# Tuning an antibody Fv against a DUF2922 protein

The target was a DUF2922 domain-containing protein from a Bacilli bacterium: METIKLQLVFETANGGTYSLYVDNPISAIAEAQTEIMDFANAITDNGVITTKNGKLVALKGVNIISRTVTPVEME

The starting Fv, with heavy (HC) and light (LC) chains each numbered sequentially: VH: QVQLVESGGGLVKPGGSLRLSCAASGFTFSDDYMSWVRQAPGKGLEWVGRIKDKANGYTTDYAAPVKGRFTFSRDDSKNTLYLQMSSLKTEDTALYYCTTFGIDVDSDGGEYAYWGQGTLVTVSS VL: DIQMTQSPSSLSASVGDRVTITCRASQSISFFLNWYQQKPGKAPKFLIYAASNLAGGVPSRFRGSGSGTDFTLTISSLQPEDFATYYCQQFFKAPWTFGQGTKVEIK

Structure prediction before any mutation:
Amino acid sequence: METIKLQLVFETANGGTYSLYVDNPISAIAEAQTEIMDFANAITDNGVITTKNGKLVALKGVNIISRTVTPVEME
Amino acid sequence: QVQLVESGGGLVKPGGSLRLSCAASGFTFSDDYMSWVRQAPGKGLEWVGRIKDKANGYTTDYAAPVKGRFTFSRDDSKNTLYLQMSSLKTEDTALYYCTTFGIDVDSDGGEYAYWGQGTLVTVSS
Amino acid sequence: DIQMTQSPSSLSASVGDRVTITCRASQSISFFLNWYQQKPGKAPKFLIYAASNLAGGVPSRFRGSGSGTDFTLTISSLQPEDFATYYCQQFFKAPWTFGQGTKVEIK
Repeated sequence: METIKLQLVFETANGGTYSLYVDNPISAIAEAQTEIMDFANAITDNGVITTKNGKLVALKGVNIISRTVTPVEME
Repeated sequence: QVQLVESGGGLVKPGGSLRLSCAASGFTFSDDYMSWVRQAPGKGLEWVGRIKDKANGYTTDYAAPVKGRFTFSRDDSKNTLYLQMSSLKTEDTALYYCTTFGIDVDSDGGEYAYWGQGTLVTVSS
Repeated sequence: DIQMTQSPSSLSASVGDRVTITCRASQSISFFLNWYQQKPGKAPKFLIYAASNLAGGVPSRFRGSGSGTDFTLTISSLQPEDFATYYCQQFFKAPWTFGQGTKVEIK
């Protein structure tokens, strides 16, 4: 079974980073760069997430994380 | 533990004024943006407005139905949020919740939006 | 303003049932959707943020999904404590509007 997450890595106001995860992102993510930037800007501009290191202030990176579980057949 | 305690609700006639308070504890109040959310009896939730922190100039934004009539302020030295209401209308009748704006991650091992229990404002002739 | 429309407005279900509640935004809000649970006489309780992320302490029978304009909250096996009103809220842009609520009642 494969699971895919979009990871958005943000800088925080007082140093450090925070990662926000989006489950099962759409397959056209490379074509959605503008939508990802609009999403990230809305998070930082509106101050909607607060961490122990302050609010999110800038998008630092975007990653695709995939995880595959292959069951071992047991007798 | 986080607490938000609203006070100042009551019965007031249309056109009147009322000031609500929200006392905060258990988190760094001065670092959070704050909101008021209201709920008319038997109805759904309605966002009223948001006030930012000191670093962002305490700027405010309001929902259209209350703009020009409601004013948010905060006193970070007292950990207190205020809502000044004026020109009250019967449609302002609601339970008024004090909330943090957005979500707070990493507090108590979870992601939370903190809410008080609300204070009731009744606007009636 | 972004209108949030929940469906159904109310439903009746039995303990153990799978319950699905939908929330539709009048324009794309990407993944900026929260879900709340509210019991009578209580403040709303935060359930899910960014469409699919469970808040700490929320049982795994709750699941959020969707993006863009169409979102769902699913309760895989309804428990007695799940009878409540559920609200979605967009927080993509001001005003940060709520849906009208979905009341889940015991059948």

All structures and binding outcomes here came from prediction, not measurement.

## Around CDR-L2

The first mutant swapped framework residue LC Tyr49 to Ile and was predicted to bind about as well as the starting design. Tyrosine had hydrogen-bonded to target Tyr18 and rested against Leu20, while isoleucine made no lasting contact. Those interactions were apparently dispensable here, and the start remained the incumbent.

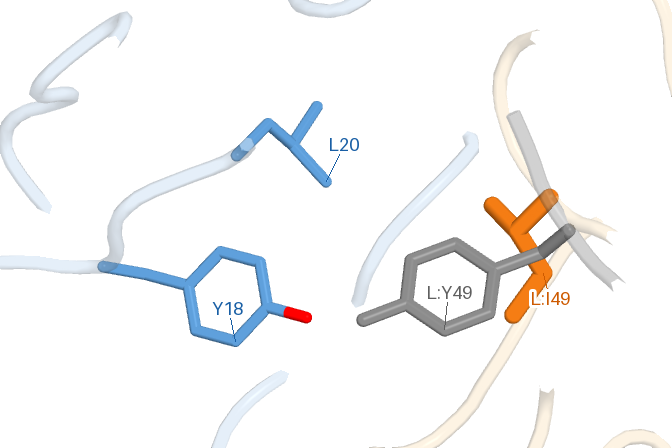
LC Tyr49 to Ile near target Tyr18 and Leu20, with the old side chain gray, the new one orange and target residues blue. Dashes in these pictures mark polar contacts in a single prediction; the text follows the consensus of the predictions, so the two can differ.

LC Ala50 to Pro appeared inconsequential for predicted binding. This CDR-L2 alanine had no steady hold on the target, so there may have been little to lose. The proline could not be placed reliably and was not kept.

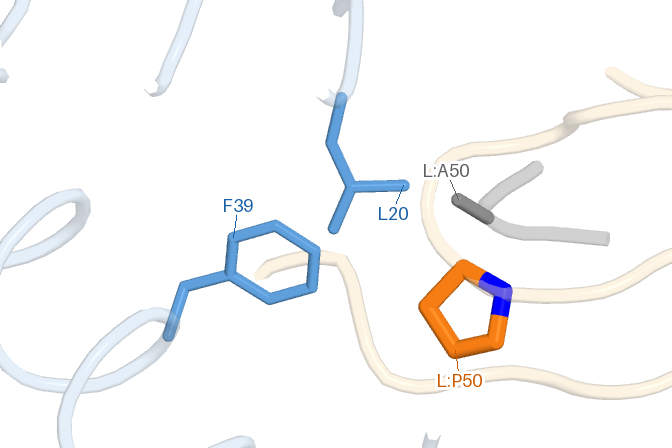
LC Ala50 to Pro near target Leu20 and Phe39.

In the model, HC Phe101 to Gln with LC Ser52 to Thr left the binder no better or worse. The phenylalanine, in CDR-H3, had leaned on target Val48, and the serine had only grazed Asp23. The mutant's geometry was too uncertain to explain the tie, and the incumbent stayed.

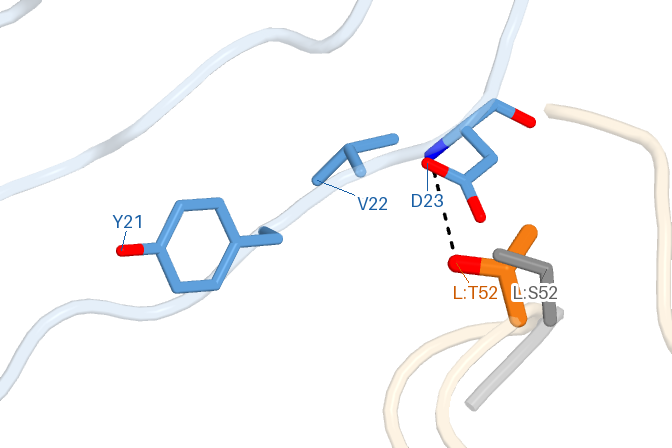
LC Ser52 to Thr near target Tyr21, Val22 and Asp23.

## CDR-H3 and its neighbors

The mutant combining HC Tyr33 to Arg and HC Asp106 to Gln was a weaker predicted binder than the incumbent. Tyr33, in CDR-H1, had lain against target Gly47 and Lys55, while Asp106, in CDR-H3, had brushed Thr51 and Lys52. Both swaps added net positive charge near target lysines, a plausible liability, but no dependable structure emerged to confirm it.

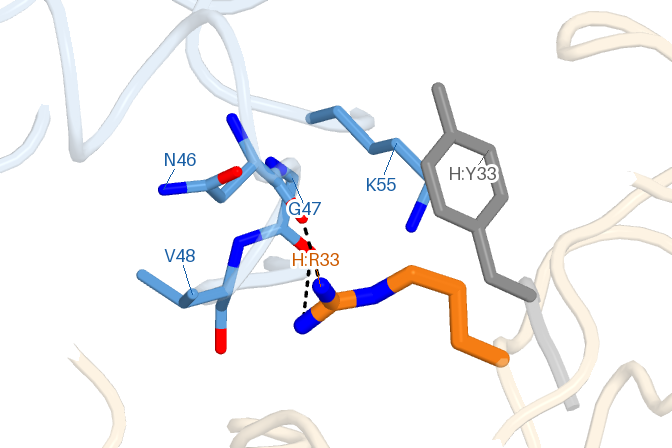
HC Tyr33 to Arg near target Asn46, Gly47, Val48 and Lys55.

LC Phe91 to Val appeared detrimental to predicted binding and was dropped. The CDR-L3 ring had packed against target Val48. The new arrangement was unresolved, but valine may simply have been too short to fill that hydrophobic space.

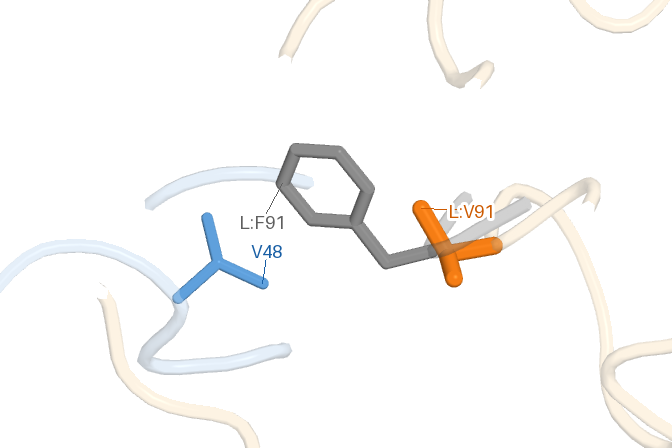
LC Phe91 to Val near target Val48.

HC Val105 to Ile with LC Phe92 to Gly left modelled binding about level, so neither was adopted. Isoleucine preserved the backbone hydrogen bond to target Thr50 and the packing on Tyr18, while trading Thr51 for Ile49. Glycine lost the phenylalanine's contact with target Ala42 and its backbone bond to Asn46. Meanwhile, the HC Asp31 backbone picked up a bond to target Lys55, so gains and losses may have canceled.

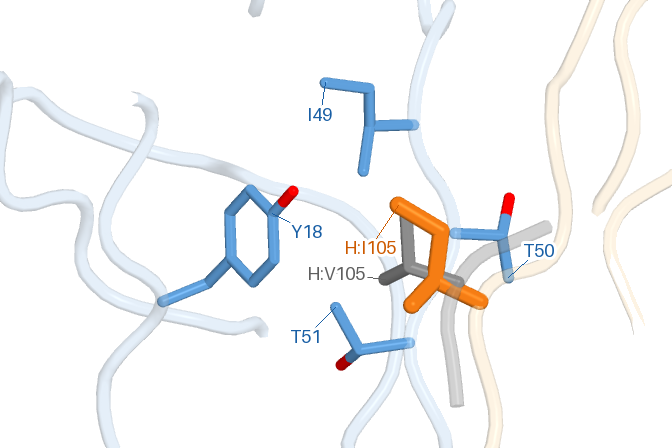
HC Val105 to Ile near target Tyr18, Ile49, Thr50 and Thr51.

Pairing HC Ile103 to Glu with HC Val105 to Ile gave a weaker predicted binder than the incumbent. Ile103 had formed backbone-to-backbone hydrogen bonds with target Val48 and Thr50, much as neighboring strands do, and packed against Ile49. The mutant had no trustworthy pose. Since Ile105 had just featured in a tie, suspicion fell on putting a charge against this hydrophobic stretch, although glutamate was not tested alone.

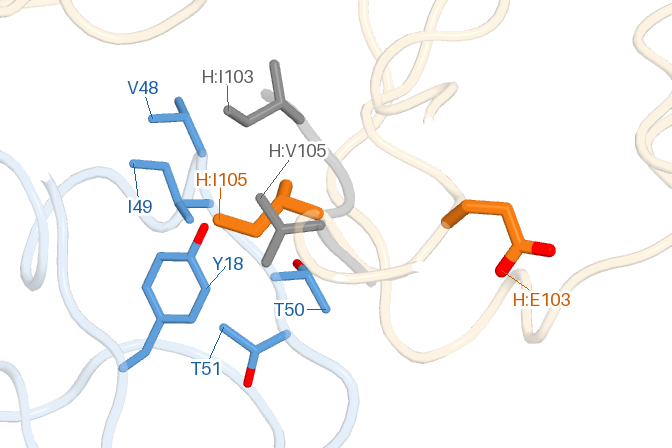
HC Ile103 to Glu and HC Val105 to Ile near target Tyr18 and Val48 through Thr51.

HC Gly102 to Asn appeared beneficial to predicted binding, and this mutant became the incumbent. Glycine had scarcely reached target Val48, whereas asparagine, whose amide can both donate and accept hydrogen bonds, engaged Thr50 and Lys55. In CDR-H2, HC Arg50 and Lys52 also gained salt bridges to target Asp45. These polar links seemingly outweighed the loss of LC Phe31's contact with target Val22 and LC Phe92's bond to Asn46.

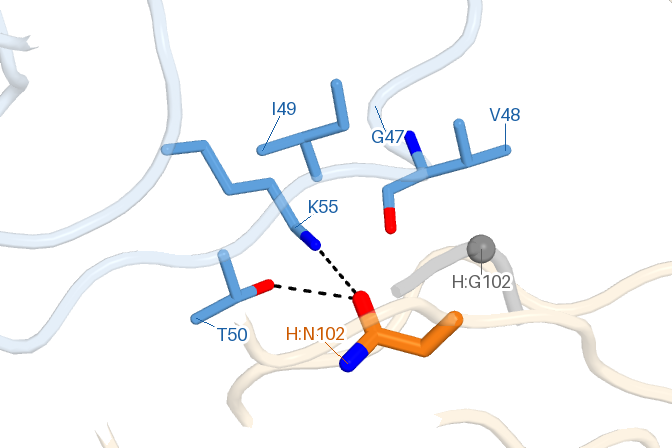
HC Gly102 to Asn near target Gly47 through Thr50 and Lys55.

## The LC against the target helix

In the model, LC Ser30 to Asn with LC Phe32 to Ala left the binder far better at binding, and both CDR-L1 swaps were carried forward. Asparagine kept serine's contact with target Phe39 and extended to Glu35. Alanine still touched Phe39 but gave up Ala42 and Ile43. Removing the bulky ring may have let the helix settle differently, though neither swap was isolated.

The HC shifted too. It lost its salt bridges to target Asp45, but HC Asp53 gained one to target Lys55, HC Arg50 bonded to Asn46, and HC Lys52 bonded to the Asp45 backbone.

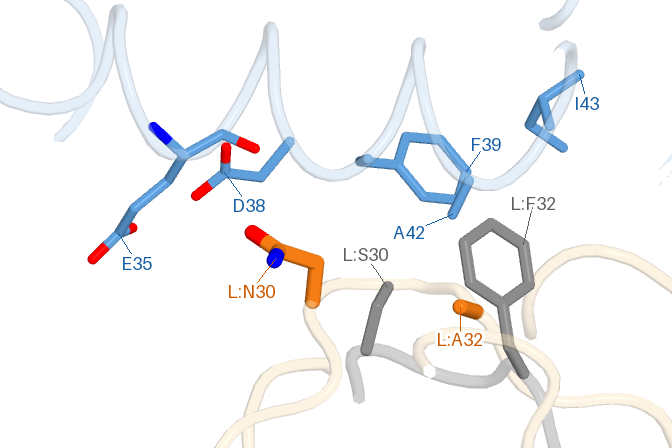
LC Ser30 to Asn and LC Phe32 to Ala near target Glu35, Phe39, Ala42 and Ile43.

The mutant carrying HC Glu111 to Trp and LC Phe91 to Leu was predicted to equal the incumbent and was set aside. Neither residue at CDR-H3 position 111 held the target steadily. LC Phe91 had by now spread across target Phe39, Ala42, Ile43 and Val48, yet leucine retained only its backbone bond to Asn46. New contacts, including HC Ile103 on target Val48, may have compensated, although other polar links were lost.

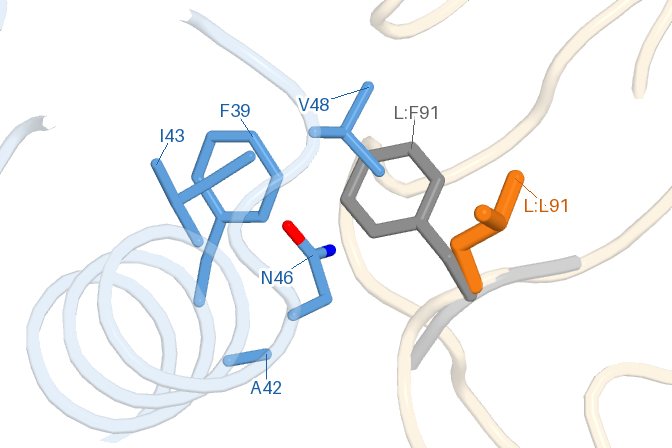
LC Phe91 to Leu near target Phe39, Ala42, Ile43, Asn46 and Val48.

## CDR-H3 beside target Lys52

HC Asp106 to Pro appeared to make no difference to predicted binding and was not retained. In the incumbent, aspartate lay against target Thr51 and Lys52 and hydrogen-bonded to the Lys52 backbone. Proline did none of this, and contacts elsewhere lapsed, including the salt bridge from HC Asp53 to target Lys55. The contacts did not explain the tie.

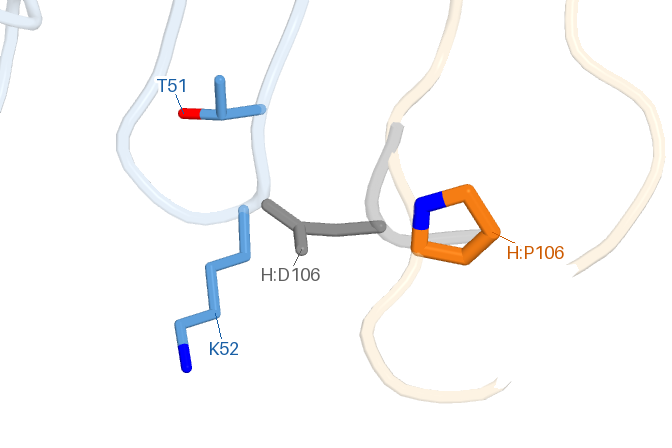
HC Asp106 to Pro near target Thr51 and Lys52.

HC Asp106 to Gln, this time alone, left modelled binding unchanged, and the incumbent stood. Glutamine stayed against target Thr51 and Lys52 without the hydrogen bond. The charge here therefore seemed optional, pointing to Arg33 as the likelier problem in the earlier pairing, albeit on a different background.

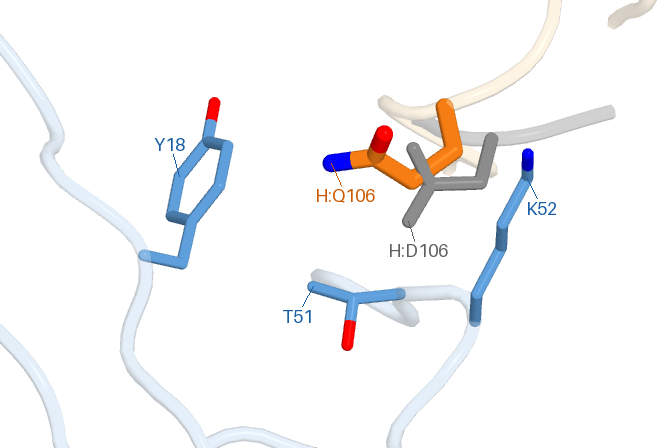
HC Asp106 to Gln near target Tyr18, Thr51 and Lys52.

## CDR-L1 and CDR-L2 along the helix and strand

The mutant with HC Asp104 to Gln and LC Asn30 to Phe was a stronger predicted binder and became the incumbent. Position 104 in CDR-H3 only skimmed target Thr50 before and after. Phenylalanine added target Ile36 to the contacts with Glu35 and Phe39, while LC Phe91 lost its backbone bond to Asn46. Wider hydrophobic coverage of the helix was a plausible cause, but the swaps were not separated.

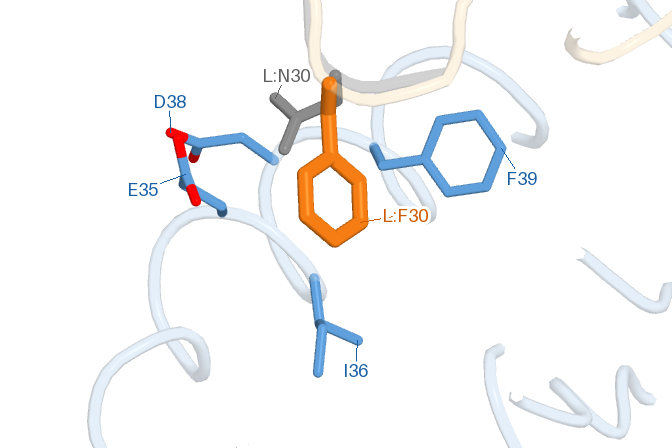
LC Asn30 to Phe near target Glu35, Ile36, Asp38 and Phe39.

HC Asn56 to Phe with LC Asn53 to Gln appeared to harm predicted binding and was discarded. The CDR-H2 asparagine had made no stable contact, and phenylalanine only brushed target Lys55. In CDR-L2, glutamine kept asparagine's hydrogen bond to the target Tyr21 backbone. These contacts offered no clear reason for the decline.

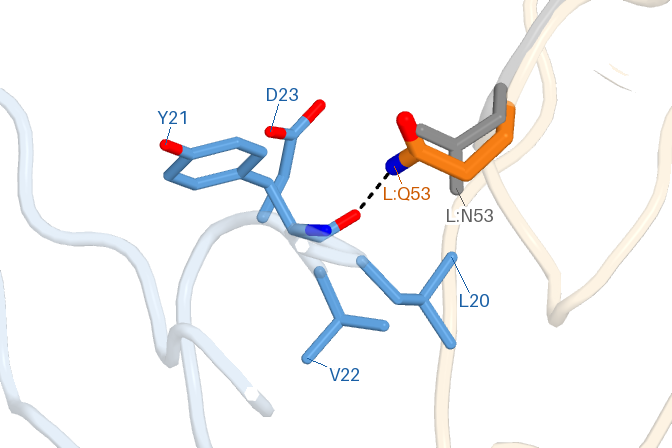
LC Asn53 to Gln near target Leu20 through Asp23.

In the model, LC Tyr49 to Asn with LC Ser52 to Lys left the binder far worse at binding. Asn49 abandoned target Tyr18 and Leu20 and hardly reached Val48. Ser52 had grazed target Tyr21 through Asp23, and lysine merely grazed Asp23. LC Ala50 also lost target Leu20, and LC Asn53 lost its bond to Tyr21, although LC Phe91 regained its bond to Asn46. Because isoleucine at 49 had been tolerated earlier, the wider loss of grip on this strand seemed a better explanation than the missing tyrosine bond alone.

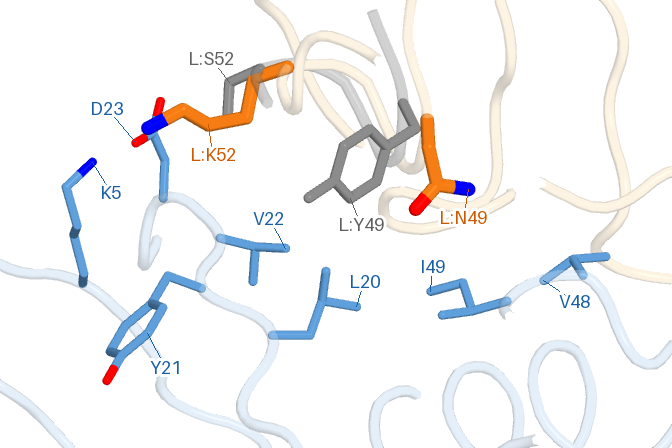
LC Tyr49 to Asn and LC Ser52 to Lys near target Leu20 through Asp23 and Val48.

## What this target wants

The best design combined HC Gly102 to Asn, HC Asp104 to Gln, LC Ser30 to Phe and LC Phe32 to Ala. It was predicted to bind far better than the start, with moderate confidence in its interface.

Its sequence: VH: QVQLVESGGGLVKPGGSLRLSCAASGFTFSDDYMSWVRQAPGKGLEWVGRIKDKANGYTTDYAAPVKGRFTFSRDDSKNTLYLQMSSLKTEDTALYYCTTFNIQVDSDGGEYAYWGQGTLVTVSS VL: DIQMTQSPSSLSASVGDRVTITCRASQSIFFALNWYQQKPGKAPKFLIYAASNLAGGVPSRFRGSGSGTDFTLTISSLQPEDFATYYCQQFFKAPWTFGQGTKVEIK

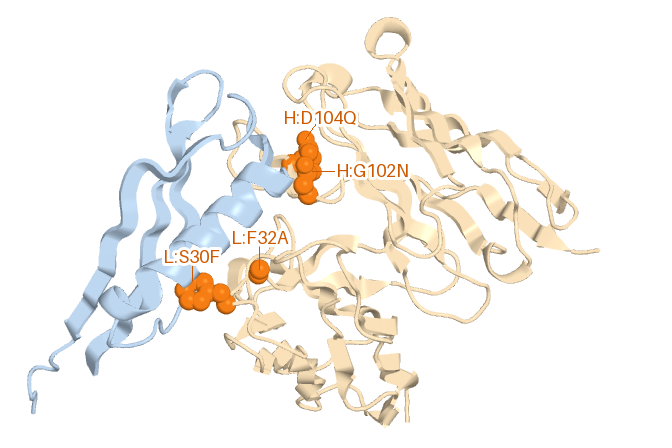
The final complex, with the target pale blue, the binder pale orange and side chains changed from the start as orange spheres.

The predictions favored hydrophobic residues at HC 103 and 105, with their backbones bonded to the target's Val48 to Thr50 stretch. They also favored Asn over Gly at HC 102, though in the final model it simply packed against Val48. Nearby, HC Tyr33 and the polar HC Asp31, Arg50, Lys52 and Asp53 engaged target Asp45 through Gly47 and Lys55.

Against the helix around target Phe39, the favored combination was aromatic residues at LC 30 and 91 with a small one at LC 32. LC Tyr49, Ala50 and Asn53 held the strand from target Tyr18 to Tyr21, while HC 106 tolerated varied side chains.

The predictions argued against shrinking LC 91 to Val. Less certainly, because these swaps came in pairs, they disfavored Glu at HC 103, Arg at HC 33, Phe at HC 56 with Gln at LC 53, and especially Asn at LC 49 with Lys at LC 52.